Target: GyrI-like domain-containing protein, from bacteria.

Target sequence: MSTKLKEGYYFKKIDTKLATMRGFFIMFRPFRVPYDKIANVLQEKKVKIDHKLGMFESAPVFGWGWIGMSTEKDVEGMKNKNKFLGDFVAFDYKGSYKGLPQAWRQIMKDYPNGCEYYSIYVNNPNKVNEEDLLTTIIFKLKQS

Starting minibinder sequence: MSERAFDVMEKIAEVAAEEIKEPDEMVSGKLTEDENGNFKLIITYYSIPDEEKNKKLADRLAKKILEKLSPEDREKIIIVIKKSRSPEDE

In silico complex, binder last:
Amino acid sequence: MSTKLKEGYYFKKIDTKLATMRGFFIMFRPFRVPYDKIANVLQEKKVKIDHKLGMFESAPVFGWGWIGMSTEKDVEGMKNKNKFLGDFVAFDYKGSYKGLPQAWRQIMKDYPNGCEYYSIYVNNPNKVNEEDLLTTIIFKLKQS
Amino acid sequence: MSERAFDVMEKIAEVAAEEIKEPDEMVSGKLTEDENGNFKLIITYYSIPDEEKNKKLADRLAKKILEKLSPEDREKIIIVIKKSRSPEDE
């Protein structure tokens, strides 16, 4: 039988290579994120951008995490992860990054057995209004 | 993560957002909670680009965080300030 998820959650499989750089986060939200720098590096190296995938490596209250993009090949000048593969539970958040801490709080309440958290920053905060920002939060469930 | 830990993190984050203003201000903070509900906050300041500025910022963050915390949480937190060369080394 399939596991039923709480309302608003869905299963998402990810299988991709990542090219990453450091970004600065405060309370699970990007504070200074180098989206344009990453896009410029990929364009300079003639690598097409498939989609944007952010990563939150640990839960520092403030500090540097990794922000990456899906790529088909290694990108010189970036840290490359050959394979980012997993079956995740996903939750779509729409709105200002200032609301991300409360979204994370709700997710952790809904799934206290969640682990391996990441965020996908679907659109560029420099190109859309705050209210139209789309962030997909993904995580795995611990086996008992 | 406990509900109390999340509340403490929100206060720390509020202070960080108020005090960290420029891209060359390089500090980070990690909060852990033990099984007894005691907290440890490690504030790391980086030697690049300006170690003295970053160290002063770390000291200021520690002070303002303690001022923001409730008396109960203040009793249960240890703040450790340490140096690192760069986030890229971590």

All structures and binding effects here were computational predictions, with no experimental measurements behind them.

## Variant 1

Phe6 to Asn, Ala13 to Met, Gly29 to Asp and Leu31 to Val in the binder likely made it far poorer than the template (the best design so far, here the starting one). No reliable pose emerged. In the template, Phe6 had rested against the target's Met27, Phe28, Pro101 and Arg105, and Gly29 had formed backbone hydrogen bonds with target Val61 and Phe62. Polar side chains may have suited neither largely hydrophobic site.

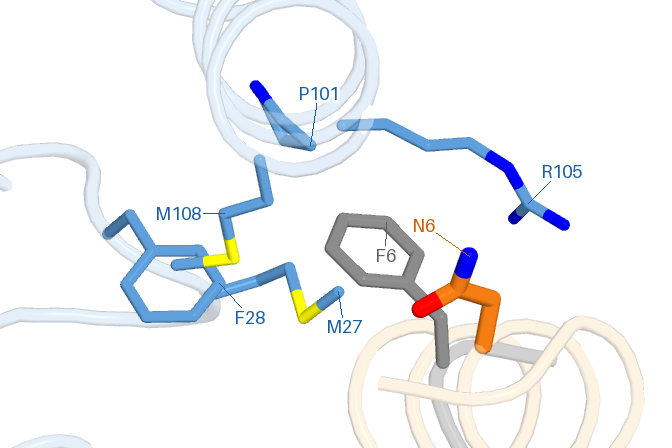
Phe6 to Asn, overlaid on the template's pose, with the old side chain gray, the new one orange and target Met27, Phe28, Pro101, Arg105 and Met108 blue. Here and below, any dashes link polar atoms that lie close in one sampled model; the description keeps to bonds found in a majority of the models.

## Variant 2

Given Met9 to Leu, Ala17 to Phe, Tyr46 to Asn and Ile81 to Lys, the binder was predicted to bind worse. Leu9 kept the target's Met27 and Val61 but missed its Phe28, and position 46 lost its packing against target Trp64. Phe17 reached target Ile26 and Arg29, but the pose shifted and binder Phe6 left target Met27 and Phe28. The added ring apparently did not make up for these losses.

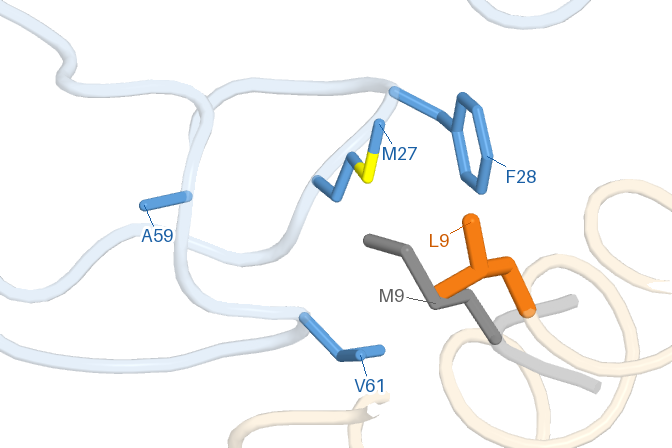
Met9 to Leu, with target Met27, Phe28, Ala59 and Val61.

## Variant 3

The sequence containing Ile78 to Thr bound about as tightly as the template in the model. Neither side chain at this site in the binder's third strand made lasting contact with the target. The template stayed unchanged.

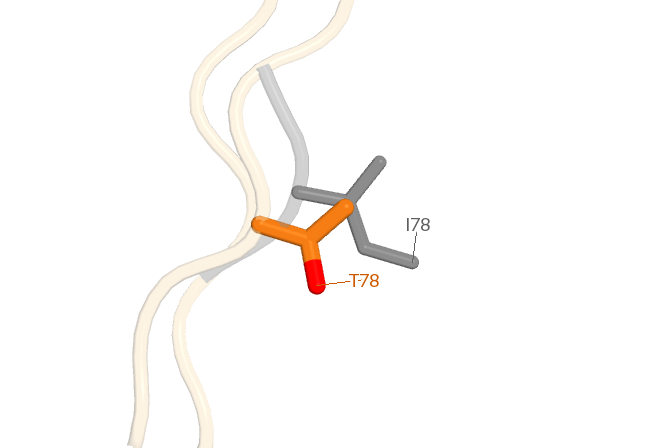
Ile78 to Thr, with no target residue near enough to draw.

## Variant 4

Judged against the template, the Glu22 to Arg variant's predicted hold was neither firmer nor looser. Glu22, in a binder loop, had only grazed the target's Arg32, so there was probably little to lose by reversing its charge. Arg22 found no steady partner, and the mutation was not kept.

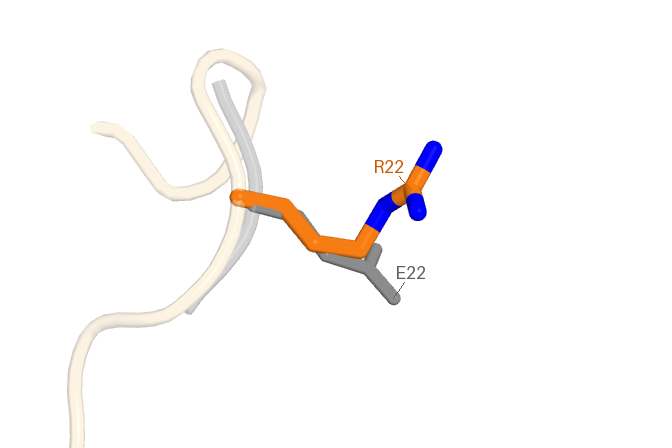
Glu22 to Arg, with the old binder overlaid on the new pose and no target residue in range.

## Variant 5

With Glu10 to Leu in the binder's first helix, the computed complex was more stable. Glu10 had made a hydrogen bond to the target's Gln102 and a salt bridge with its Arg105. Leu10 instead packed against target Met27 and Pro101. Elsewhere, binder Ala16 gained target Ile26, while binder Met9 lost target Phe28. Covering nonpolar surface was probably worth more here than polar bonds that had to compete with water. This variant became the template.

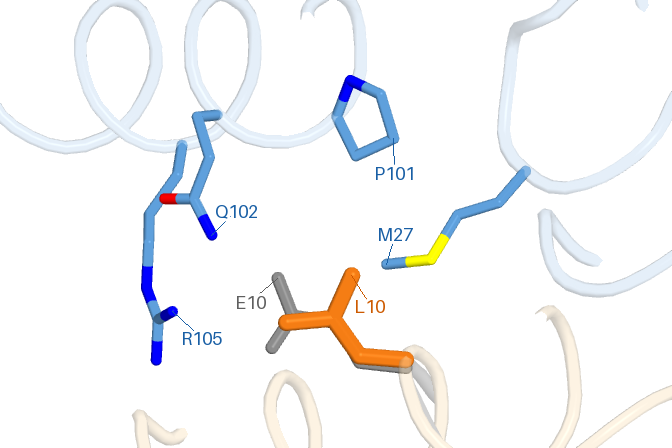
Glu10 to Leu, with target Met27, Pro101, Gln102 and Arg105.

## Variant 6

Ala5 to Met, Lys11 to Ala, Ala13 to Ile and Lys63 to Glu together improved predicted target engagement. Of these positions, only 13 lay at the interface. Alanine there had touched just the target's Met27, whereas isoleucine also reached its Phe28, Arg29 and Val61, plausibly filling spare room, although the mutation was never tried alone.

The binder's Phe6 gained target Trp104 and lost Met27, its Leu10 gained target Phe28, and its Ser28 formed a hydrogen bond to the backbone of target Trp64. Binder Glu3 gave up salt bridges with target Arg105 and Lys109. All four mutations joined Leu10 in the template.

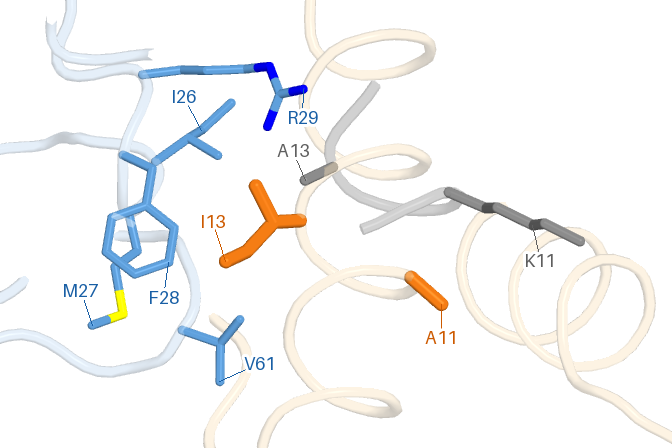
Ala13 to Ile and Lys11 to Ala, with target Ile26, Met27, Phe28, Arg29 and Val61.

## Variant 7

Pro87 to Ala likely made a much poorer binder than the template. Pro87, in the binder's C-terminal loop, had lain against the target's Arg22 and Trp64 and made a backbone hydrogen bond to Arg22. Alanine retained only the Trp64 contact, and a restored salt bridge from binder Glu3 to target Arg105 did not compensate. Proline's rigid ring may have both supplied packing surface and positioned the backbone for that hydrogen bond.

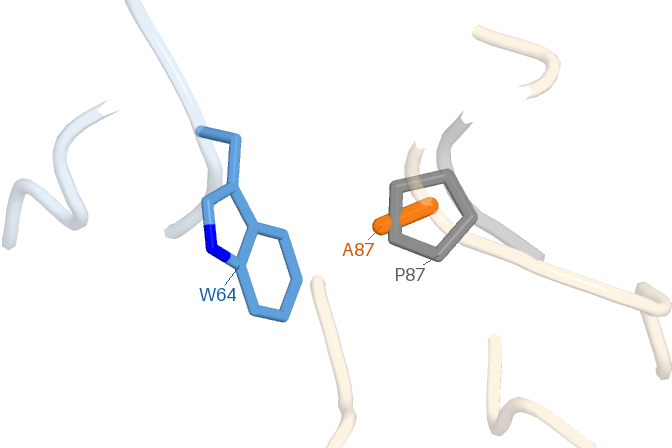
Pro87 to Ala, with target Trp64 and the old binder overlaid on the new pose.

## Variant 8

Once given Ile13 to Val, Met26 to Ile, Val27 to Ile and Gly29 to Ala, the binder was expected to bind far worse. The shorter Val13 only brushed the target surface that isoleucine had covered. In the binder's first strand, Ile26 and Ile27 still met target Trp64 and Phe62, respectively, and Ala29 kept the backbone hydrogen bonds while adding contact with Phe62. Thinner packing at position 13 was the clearest loss, though strain in the strand could also have contributed.

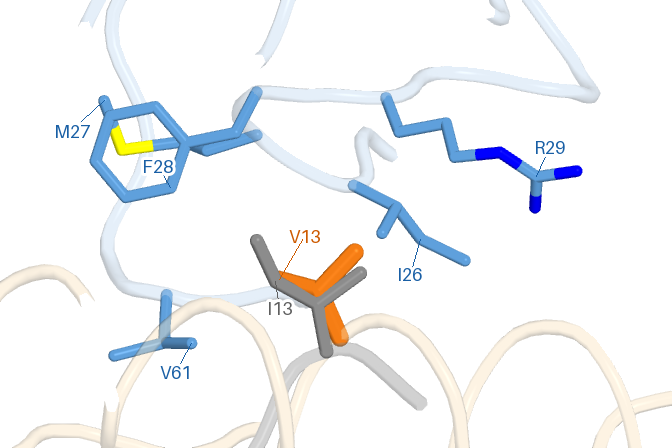
Ile13 to Val, with target Ile26, Met27, Phe28, Arg29 and Val61.

## Variant 9

The sequence containing Ile42 to Thr bound much more loosely in the prediction. Neither residue at this site in the binder's second strand made steady contact with the target. Even so, binder Phe6 and Leu10 both lost target Phe28, and Phe6 also left Met108, although some contacts formed elsewhere. One possible explanation was that isoleucine supported the binding helix from within the fold, a job the smaller, polar threonine would do poorly.

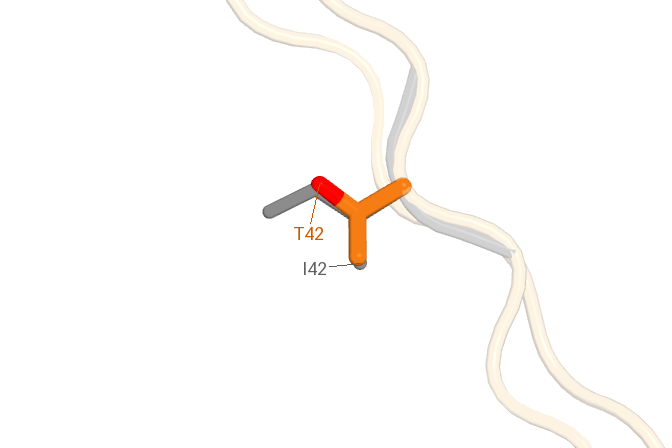
Ile42 to Thr, with the old binder overlaid on the new pose and no target residue nearby.

## Variant 10

Against the template, the Phe6 to Leu variant's modelled hold was far looser. The phenyl ring had spanned the target's Phe28, Pro101, Trp104, Arg105 and Met108, of which leucine reached only Arg105. Binder Leu10 and Ile13 also lost target Phe28. Hydrophobicity alone was apparently not enough: the site seemed to need a broad aromatic ring, which may also have seated the rest of the helix.

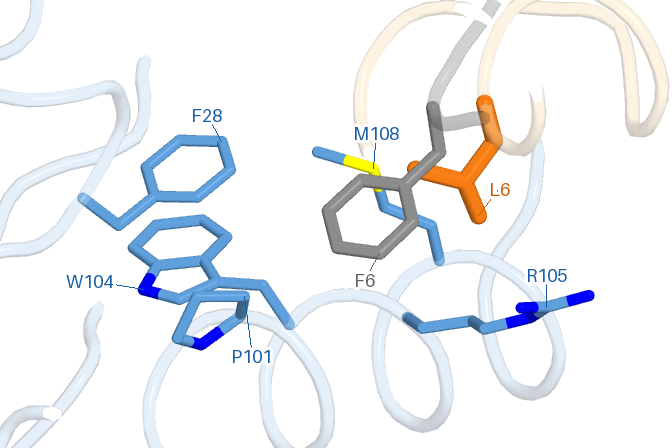
Phe6 to Leu, with target Phe28, Pro101, Trp104, Arg105 and Met108.

## Variant 11

When the binder acquired Ile13 to Asn, Ile20 to Leu, Gly29 to Leu and Pro87 to Arg, the predicted complex became far less stable. The pose moved, and Asn13 retained only the target's Phe28. Leu20 exchanged target Phe24 and Phe62 for Ile26 and a backbone hydrogen bond to Arg32. Leu29 lost the backbone bonds to target Val61 and Phe62, perhaps because its bulk held the chains apart, and Arg87 had no lasting partner. No single mutation could be blamed.

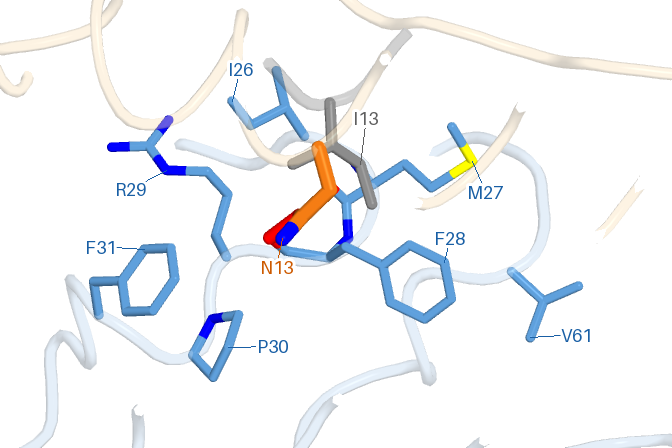
Ile13 to Asn, with target Ile26 through Phe31 and Val61.

## Variant 12

Gly29 to Leu, Glu35 to Gly, Pro87 to Arg and Glu88 to Lys sharply reduced computed target engagement. No dependable pose was found. Binder Glu35 and Glu88 had made little or no contact, so the mutations shared with variant 11 were the likelier causes. Arg87 and Lys88 may also have been repelled by the target's Arg22.

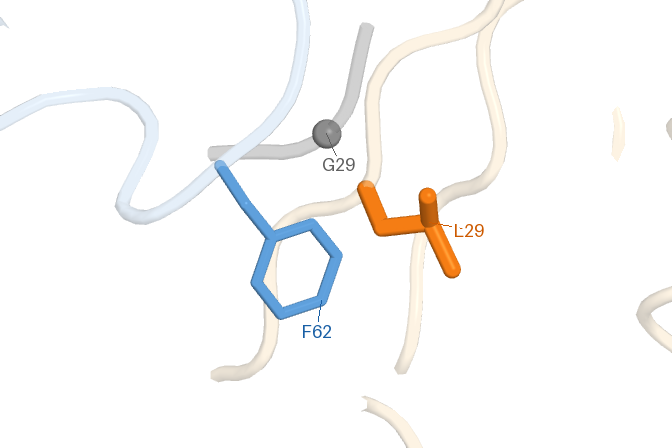
Gly29 to Leu, with target Phe62.

## Variant 13

Asp7 to Gln, Glu14 to Asp, Ala17 to Gly and Ile20 to Val likely gave a poorer binder than the template. Neutral Gln7 lost the salt bridge to the target's Arg105, although binder Glu3 picked one up. The shorter Val20 kept target Phe24 but not Phe62, and binder Leu10 lost target Pro101. Positions 14 and 17 had been marginal contacts, but aspartate and glycine could have weakened the helix itself.

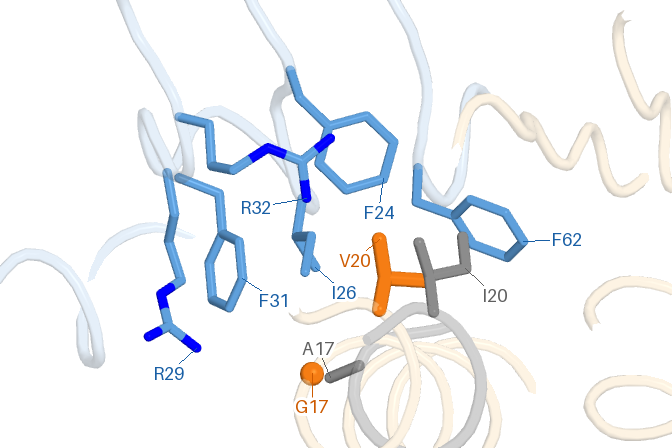
Ile20 to Val and Ala17 to Gly, with target Phe24, Ile26, Arg29, Phe31, Arg32 and Phe62.

## Variant 14

Given Ala16 to Glu, Ile20 to His, Ser28 to Lys and Leu31 to Pro, the binder was predicted to bind much worse. The model could not place it with confidence. Ala16 had sat against the target's Ile26 and Phe62, and Ile20 against its Phe24 and Phe62, a nonpolar patch probably ill suited to glutamate and histidine. Lys28 removed the serine hydroxyl that had bonded to target Trp64, and Pro31 may have distorted the binder's strand.

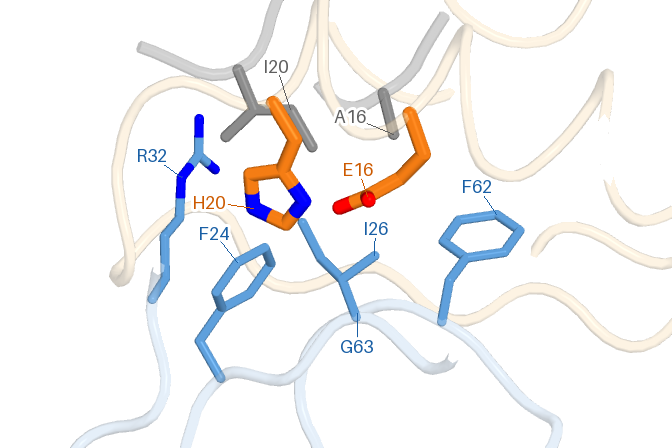
Ala16 to Glu and Ile20 to His, with target Phe24, Ile26, Arg32, Phe62 and Gly63.

## Variant 15

The sequence containing Pro87 to Glu was modelled as binding far more loosely. Although glutamate could in principle have paired with the target's Arg22, it made no steady contact. Losses extended to the binder's Ser28 hydrogen bond and some of its Leu10 and Ile13 packing. As with alanine, the result suggested that proline's shape mattered, and an opposite charge was no substitute.

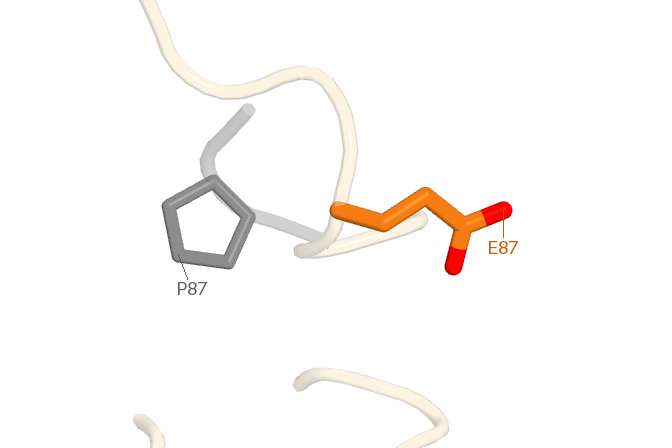
Pro87 to Glu, with the old binder overlaid on the new pose and no target residue close enough to show.

## Variant 16

Compared with the template, the variant with Phe6 to Gln, Asp7 to Pro, Pro87 to Leu and Glu90 to Ala had a much looser predicted hold. Its pose was unresolved. It lacked both Phe6 and Pro87, each already costly to replace alone, as well as the acids that had paired with the target's Arg105 and Arg22. Proline at position 7 may also have disrupted the binder's helix.

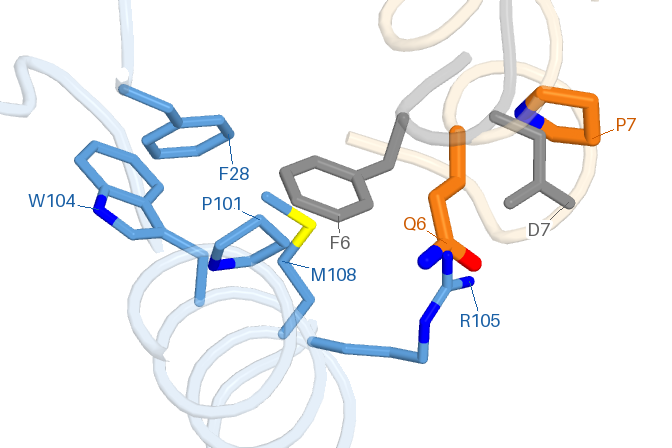
Phe6 to Gln and Asp7 to Pro, overlaid on the template's pose, with target Phe28, Pro101, Trp104, Arg105 and Met108.

## Variant 17

With Glu3 to His, Ile12 to Ser, Ser28 to Glu and Lys30 to Gly, the computed complex was much less stable. Small, polar Ser12 only skimmed the target's Val61 and Phe62, which isoleucine had covered. Glu28 lay against target Pro60 and Gly63 in place of serine's hydrogen bond to Trp64. Binder Val27 also lost target Phe62, and binder Glu90 lost its salt bridge to target Arg22. Positions 3 and 30 stayed peripheral, so positions 12 and 28 probably mattered more.

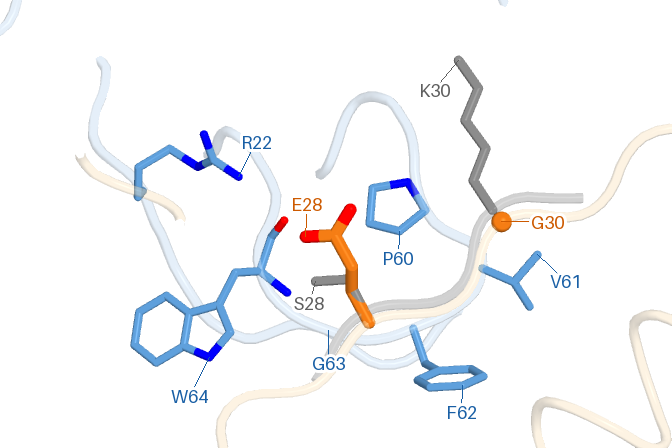
Ser28 to Glu and Lys30 to Gly, with target Arg22 and Pro60 through Trp64.

## Final design and target preferences

The best design was variant 6, carrying Ala5 to Met, Glu10 to Leu, Lys11 to Ala, Ala13 to Ile and Lys63 to Glu. It was predicted to bind far better than the starting design, with a confidently modelled interface.

Final sequence: MSERMFDVMLAIIEVAAEEIKEPDEMVSGKLTEDENGNFKLIITYYSIPDEEKNKKLADRLAEKILEKLSPEDREKIIIVIKKSRSPEDE

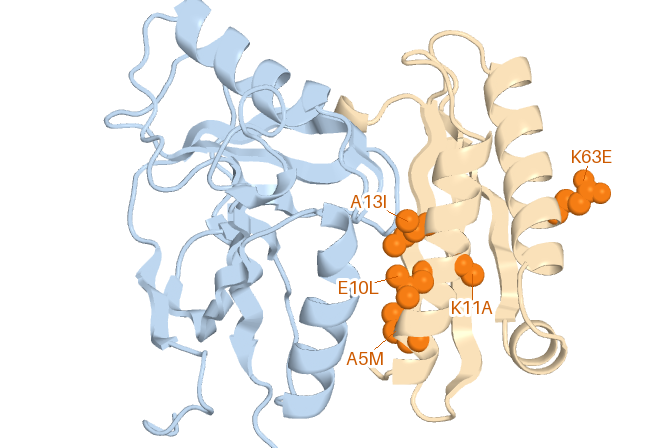
The final complex, with the target pale blue, the binder pale orange and side chains that differ from the start as orange spheres.

The predictions favored a hydrophobic face on the binder's first helix. Single mutations supported aromatic Phe6 against the target's Phe28, Pro101 and Trp104, and leucine over glutamate at binder position 10. Combined mutations pointed less directly to Met9, Ile12, Ile13, a small Ala16 and Ile20, which covered target Phe24, Ile26, Met27, Phe28, Val61 and Phe62.

Along the target's Val61 to Trp64 loop and strand, the favored arrangement used binder Gly29 for backbone pairing, Ser28 for a side-chain hydrogen bond, and Met26, Val27 and Tyr46 for packing, though none was tested alone. Binder Pro87 was strongly preferred beside target Arg22 and Trp64. Acidic binder residues at 7 and 90 paired with target Arg105 and Arg22, respectively.

The predictions argued against shrinking the large hydrophobic contacts or making them polar, adding a side chain at binder position 29, and replacing Pro87. Away from the interface, the binder tolerated Ile78 to Thr but not Ile42 to Thr, so a lack of target contact did not make a position safe to change.